Client: My target is an MPN domain-containing protein from Alphaproteobacteria, possibly just one domain of it: MIRLPRKGLRAIKAAGEGAYPFEACGLLVGRLGAGGVYDVTRVVPSGNVAIDATGRKDRFEIDPKLRFEIMRACEGTDDAIIGHYHSHPDHPAEPSRTDLAMAWDKEFVWVIVAVTKDGAGAVTAHIVAGDGFSAIPIELREAD

My starting binder is a nanobody: EVQLVESGGGLVQAGGSLRLSCVASGIISSYSEMAWYRQPPGNERDWVATISPRRTNYADSVKGRFTVSRDNAKNTLYLQMNSLEPEDTATYYCWDAQNQIWGQGTLVTVSS

A model of the two together, with the target as the first chain:
């Protein structure tokens, strides 16, 4: 299960809408607790550096400078980077084979938002389980 | 709008069996991932089993005793529970990943 702030979900949807027809992405900061509950405290938007490198609409890459800055900001706290989000323009909110090939950290949560020209749609969350992704429930919590 | 309704819960003696059903009242893609969760009294909701087109997965505590299955023609998810133990006592919930929706739950009580 992933616990996500309501305003964090709104930010993910807005990022996806704003990046359309390209993929949006960003970091999920929080805690992975006992029982495998992902408790997100912050959603941090990232530039998608894959756009600059390739111009492709079906790729995302988190800005490595941002990842490093957030990692450093988490040092000495109970928070860490526990996952990321990205958008799927004109495709379902389901992990692709490319997403699976990029899943090196098996404890990372993957949040995906489907986006069309008409706006954001379904939002899903996934973790690596065995040799593939397993979907997990999203629980929205009160802002602040 | 999709709704999930579980049924088949009840009181059963240890060593017994039950089959739970979850009927969807809307469109669920045959490719959607669906799962069973359970909430023991006074505890958090625990994962039980998952089914997708590619595979089924089970929590270690239920492997070999529980079987998840799906009838797309009836828009129904099943959980066959065999060799029930008192520790299996919980409210069982159906969940659909694509729509992020829960059923209302069905209570299973396993008596010793």
């Amino acid at each position: 299960m992933i616990r996500l702030p309501r305003k964090g979900l709104r930010a993910i949807k807005a990022a996806g809408e704003g990046a359309y027809p390209f993929e949006a992405c960003g970091l999920l900061v929080g805690r992975l607790g006992a029982g495998g509950v992902y408790d997100v405290t912050r959603v941090v938007p990232s530039g998608n550096v894959a756009i600059d490198a390739t111009g492709r609409k079906d790729r995302f890459e988190i800005d490595p400078k941002l990842r490093f800055e957030i990692m450093r900001a988490c040092e000495g706290t109970d928070d860490a980077i526990i996952g990321h989000y990205h958008s799927h323009p004109d495709h379902p909110a389901e992990p692709s084979r490319t997403d699976l090939a990029m899943a090196w950290d098996k404890e990372f949560v993957w949040v995906i938002v489907a986006v069309t020209k008409d706006g954001a749609g379904a939002v899903t969350a996934h973790i690596v389980a065995g040799d593939g992704f397993s979907a997990i429930p999203i629980e929205l919590r009160e802002a602040d | 709008e999709v709704q999930l309704v579980e049924s088949g819960g009840g009181l059963v003696q240890a060593g017994g069996s039950l089959r739970l059903s979850c009927v969807a009242s809307g469109i669920i893609s045959s490719y959607s991932e669906m799962a069973w969760y359970r909430q023991p009294p006074g505890n958090e909701r625990d994962w039980v089993a998952t089914i997708s087109p590619r595979r089924t997965n089970y929590a270690d505590s239920v492997k070999g005793r529980f079987t998840v299955s799906r009838d797309n023609a009836k828009n129904t998810l099943y959980l066959q529970m065999n060799s029930l133990e008192p520790e299996d006592t919980a409210t069982y919930y159906c969940w659909d990943a694509q729509n992020q929706i829960w059923g209302q739950g069905t209570l299973v009580t396993v008596s010793s």

Where does it sit?

Consultant: Numbering each chain sequentially, without an antibody scheme, it lies against the target's strand residues S134, A135, I136 and I138 and loop residue P137. Nearby are the target's P92, E94, L100 and the stretch from A129 to F133. Every structure and binding effect here is inferred by computation, not observed. The reference is the best design so far, initially your starting sequence.

Client: The first mutant is E33H/W95E. In the binder's CDR1, E33 packs against target S134 and A135 and hydrogen-bonds to the A135 backbone. W95, in CDR3, covers target A135, I136 and P137. Where does it land relative to the reference?

Consultant: Far below it in predicted binding, with no reliable docked arrangement. Putting a charge against that nonpolar patch is a plausible cause, but the two replacements can't be separated.

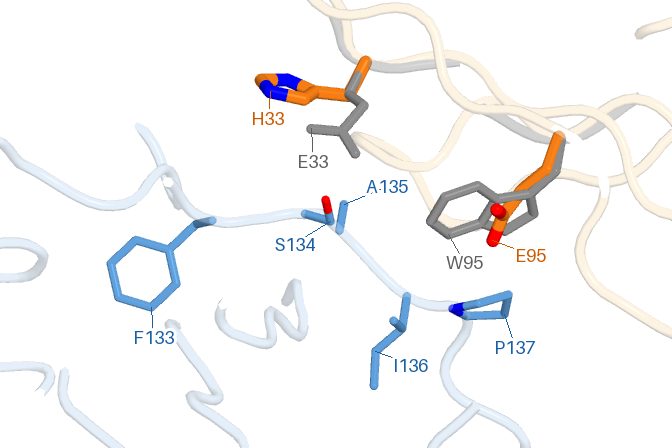
E33H/W95E laid onto the reference pose near target S134 to P137, with old side chains gray, new ones orange and target residues blue. Here and below, any dashes link polar atoms that lie close in one sampled model; only those that persist from model to model count as bonds in the text.

Client: Is E33S alone, replacing that same glutamate beside target S134 and A135, an upgrade?

Consultant: Yes, a predicted upgrade, and it becomes the reference. S33 hydrogen-bonds to target E94, including through a backbone contact. Binder R55 gains packing with target G132, while binder Q100 loses target P137. A small, neutral hydroxyl probably suits the acidic E94 better than another carboxylate does.

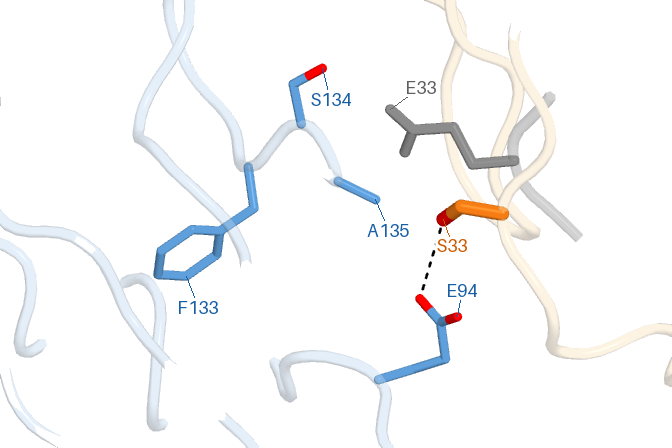
E33S with target E94, S134 and A135.

Client: W95V replaces the tryptophan lying across target A135, I136 and P137. True or false: it weakens binding.

Consultant: True, it is predicted to be far weaker, and the model can't place the binder with confidence. Valine is hydrophobic but presumably too short to span the patch.

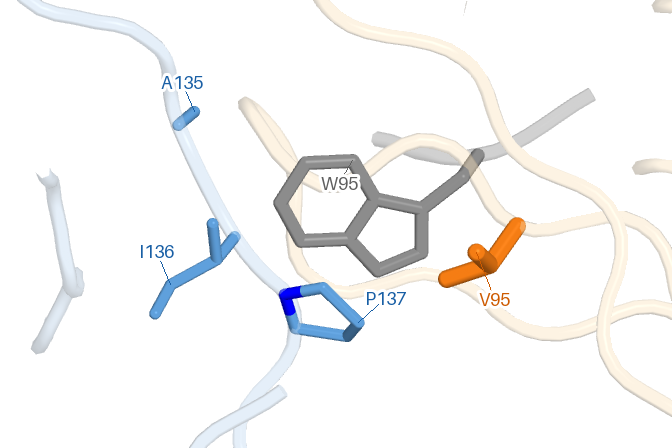
W95V with target A135, I136 and P137.

Client: In CDR2, R55 forms a salt bridge with target D131 and rests against G132. What's your verdict on R55M: help, hindrance or neither?

Consultant: Neither, really, by the prediction, so R55 stays. Methionine keeps the G132 contact and gives up the salt bridge, which suggests that this charge pair adds little in the present pose.

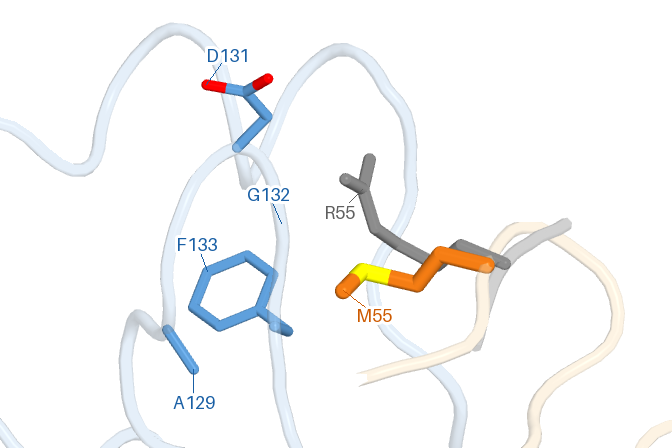
R55M with target D131 and G132.

Client: Binder S33 hydrogen-bonds to target E94, while Q100 in CDR3 packs against target I138 and bonds to its backbone. Does S33T/Q100F leave binding unchanged?

Consultant: No, predicted binding drops sharply, and no trustworthy pose emerges. Phenylalanine's side chain can't make glutamine's hydrogen bond, and threonine's extra methyl might crowd E94. Either could be responsible.

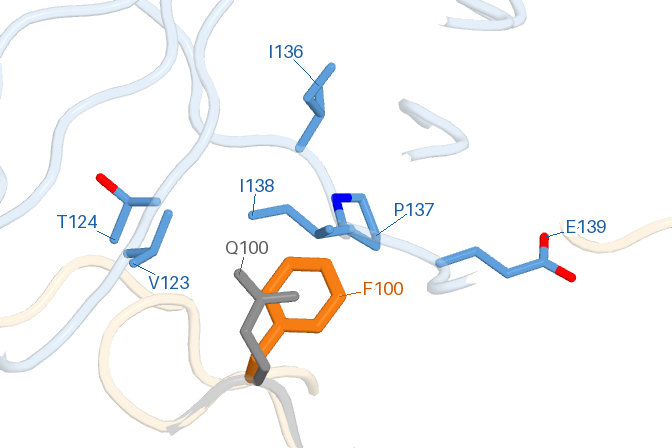
Q100F laid onto the reference pose near target I136, P137 and I138.

Client: W95F puts a different aromatic in place of the tryptophan on target A135, I136 and P137. Where does it land?

Consultant: Below the reference in the predictions. F95 touches the same residues, but its neighbors adjust. Binder Y37 trades target P137 for a hydrogen bond to the A135 backbone, binder W47 picks up target A129 and S134, and binder R55 leaves G132. The smaller ring probably fills the space less well, despite those new contacts.

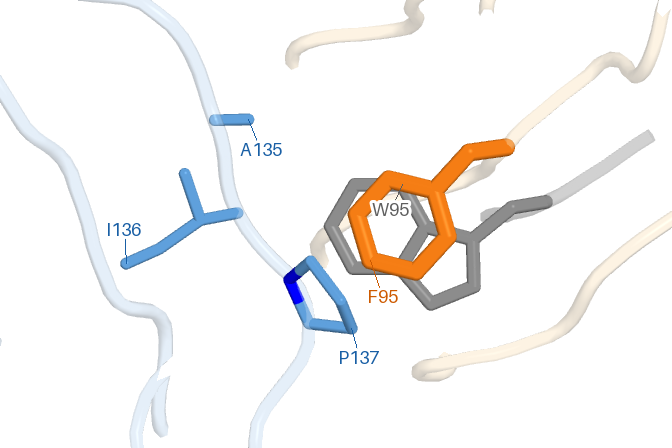
W95F with target A135, I136 and P137.

Client: Y31 in CDR1 leans on target P92, and N57 in CDR2 only grazes target A129, F133 and S134. Is Y31F/N57G an upgrade?

Consultant: No, it's predicted to be a sideways move, and the reference stands. F31 just brushes target E94, and G57 makes no lasting contact. Neither original side chain seems essential in this pose.

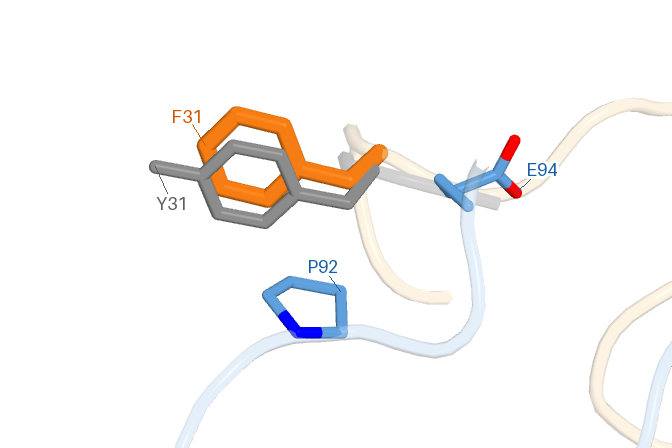
Y31F with target P92 and E94.

Client: Next is R54K/N57T. The binder's R54, in CDR2, sits near the like-charged target R97, and N57 has only those glancing contacts. True or false: this mutant binds more weakly.

Consultant: False; its computed binding barely shifts, so neither replacement is kept. Neither new residue holds a contact with the target. Lysine preserves the positive charge, so the electrostatics may change little.

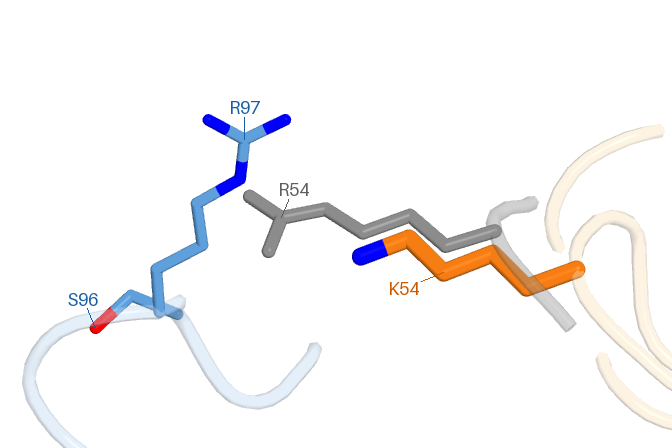
R54K with target S96 and R97.

Client: R54G/Q98E replaces that same arginine near target R97, along with a CDR3 glutamine that skims target A93, E94, A122 and T124. Your verdict?

Consultant: A predicted help, and both replacements enter the reference. G54 has no stable target contact, and E98 only skims A122 and T124. The gains lie elsewhere: binder W47 meets target A129, binder P53 meets target E94, and binder R55 leaves G132 and forms a salt bridge with E94. Removing a positive charge near R97, or adding glycine's flexibility, may let CDR2 settle differently, though E98 could also contribute.

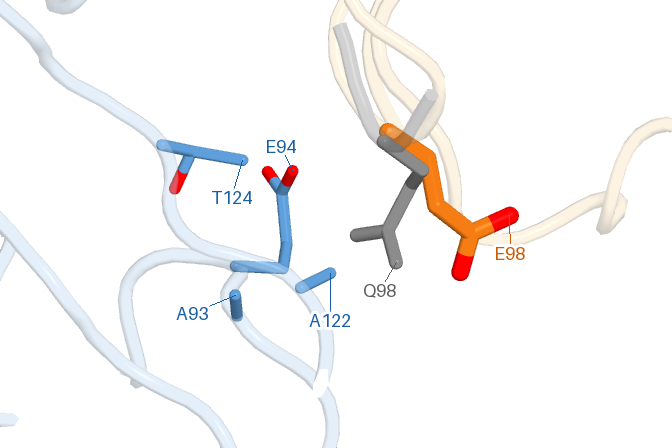
Q98E with target A93, E94, A122 and T124.

Client: Does S33K, replacing the serine that hydrogen-bonds to target E94, leave binding unchanged?

Consultant: No, modelled binding falls a long way, and the binder's placement becomes uncertain. Lysine might seem a natural partner for glutamate, but serine's advantage over both long, charged residues suggests that room is limited here.

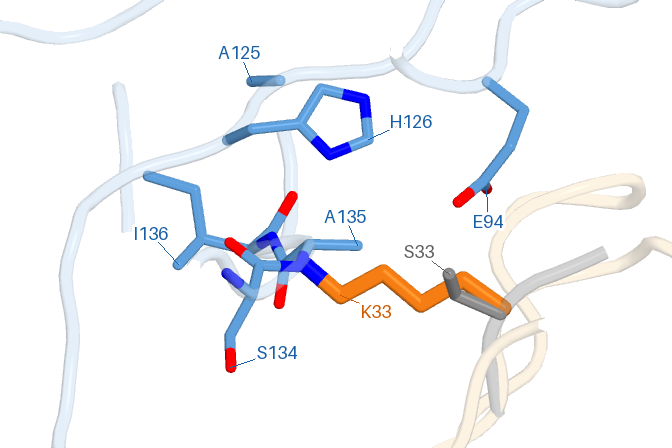
S33K laid onto the reference pose near target E94, S134 and A135.

Client: In CDR2, S52 lightly touches target E94. N57 now packs against target G132 and hydrogen-bonds to S134 and the backbones of G132 and F133. Where does S52T/N57K land?

Consultant: Far below the reference, as predicted. T52 has no consistent contact, while K57 bonds to the target's A129 backbone and pairs with D131. Binder S33 and P53 both lose E94, and binder W47 loses A129. The new salt bridge apparently can't make up for the lost network, though the blame can't be assigned to one replacement.

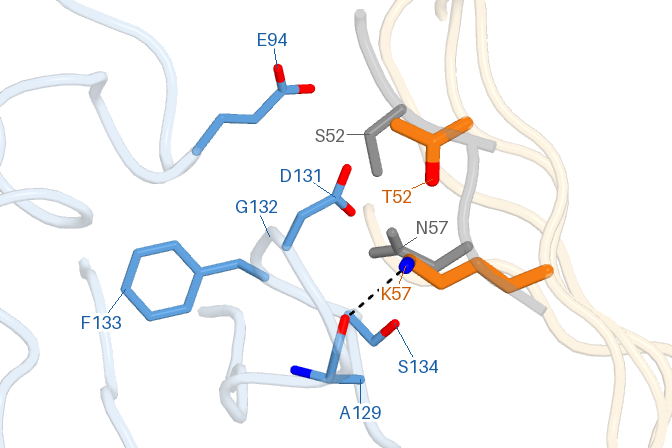
S52T/N57K with target E94, A129 and D131 to S134.

Client: Binder R55 now pairs with target E94 and hydrogen-bonds to the F133 backbone. Is R55Y an upgrade?

Consultant: No, it's a large predicted downgrade. Y55 merely rests on target G132. Binder W47 loses A129, P53 loses E94, and N57 loses its bond to F133. Methionine is tolerated in the earlier pose, where arginine faces D131, so arginine's value probably depends on its new partners. Tyrosine's bulk may also matter.

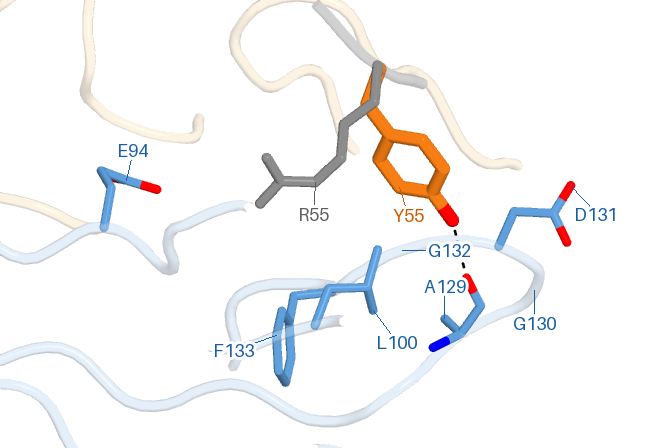
R55Y with target E94, G132 and F133.

Client: Y31T/M34R changes CDR1, where Y31 packs against target P92 and M34 has no persistent target contact. True or false: it weakens binding.

Consultant: False, it is predicted to bind more strongly and becomes the reference. T31 keeps the P92 contact, and R34 makes no steady one. Binder W47 gains target G130, and binder E98 now packs against target A122. The loop may be seating differently, but the contacts don't reveal which replacement matters.

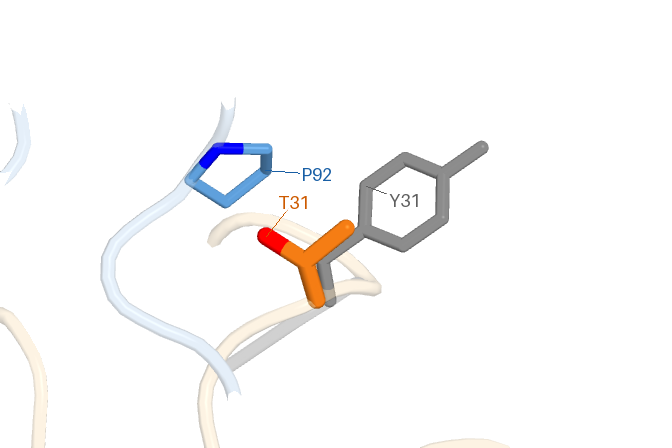
Y31T with target P92.

Client: What's your verdict on R55K/Q100W? Binder R55 holds target E94 and the F133 backbone and also lies against L100. Binder Q100 still packs against and bonds to target I138.

Consultant: A major hindrance in the predictions, leaving no dependable pose. Lysine keeps the charge but lacks arginine's branched hydrogen-bonding group, and tryptophan swaps a slim amide for a bulky ring. Either loss, or both, could explain it.

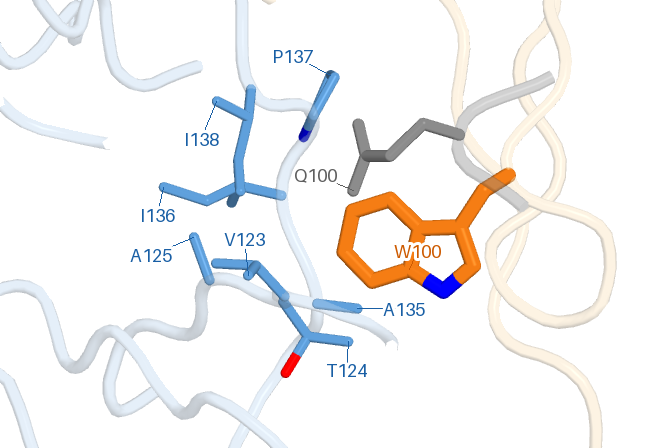
Q100W with target I136, P137 and I138.

Client: Binder N57 hydrogen-bonds to target G132, F133 and S134, and binder E98 sits against target A122. Does N57Y/E98F leave binding unchanged?

Consultant: No, expected binding goes down steeply, and the model settles on no convincing complex. Tyrosine is unlikely to reproduce asparagine's compact set of hydrogen bonds, although phenylalanine could also be too large beside A122.

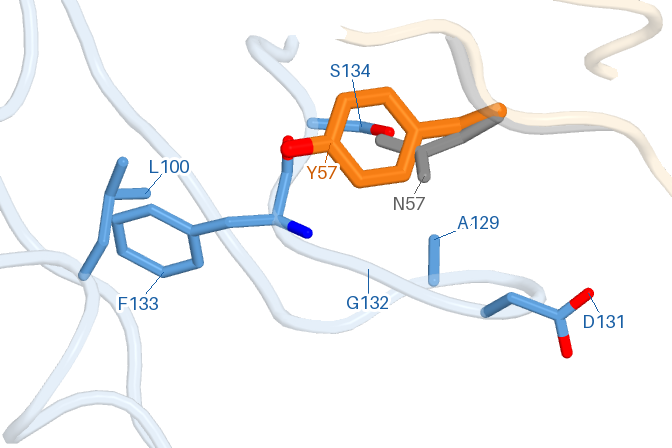
N57Y laid onto the reference pose near target G132, F133 and S134.

Client: W95M puts a flexible hydrophobic chain in place of the tryptophan covering target A135, I136 and P137. Where does it land?

Consultant: Far below the reference in computed binding, with no credible pose. Taken with valine and phenylalanine, this suggests that the patch needs a broad, flat ring, and that hydrophobicity alone is insufficient.

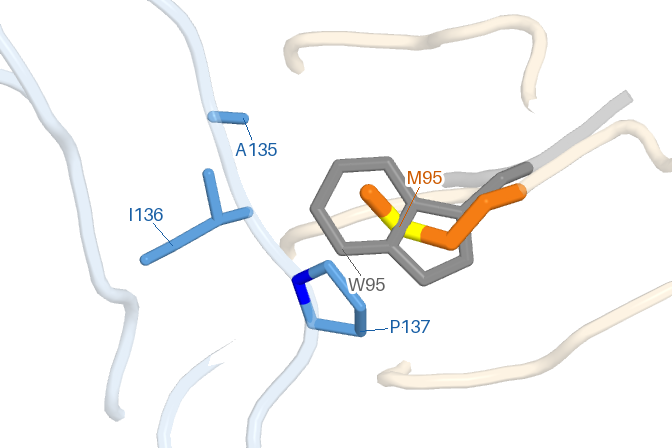
W95M with target A135, I136 and P137.

Client: Which design is best overall?

Consultant: The one carrying Y31T/E33S/M34R/R54G/Q98E. It is predicted to bind far better than the start, with a confidently modelled interface. Its sequence is: EVQLVESGGGLVQAGGSLRLSCVASGIISSTSSRAWYRQPPGNERDWVATISPGRTNYADSVKGRFTVSRDNAKNTLYLQMNSLEPEDTATYYCWDAENQIWGQGTLVTVSS

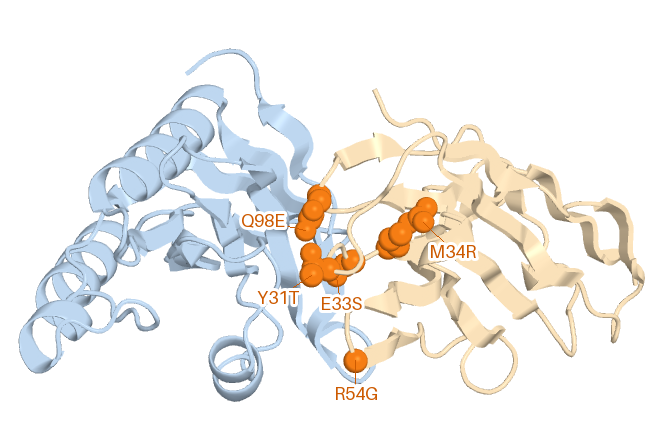
The final complex, with the target pale blue, the binder pale orange and side chains that differ from the start as orange spheres.

Client: So what does this target want from a binder?

Consultant: The predictions favor tryptophan at binder position 95 over target A135 to P137, with framework Y37 and W102 also against P137 and glutamine at 100 bonding to the I138 backbone. Around target E94, they favor a small hydroxyl at 33 and arginine at 55, supported by P53. Asparagine at 57 suits target G132 to S134 once CDR2 lies close. Framework W47 covers target A129 and G130, and binder K63 pairs with target D131. T31 with R34, and G54 with E98, are favored as pairs, without individual credit.

The predictions argue against smaller residues at 95, long charged ones at 33, and tyrosine at 55. Aromatics at 57, 98 or 100 and lysine at 55 or 57 also look risky, though that evidence comes only from double mutants.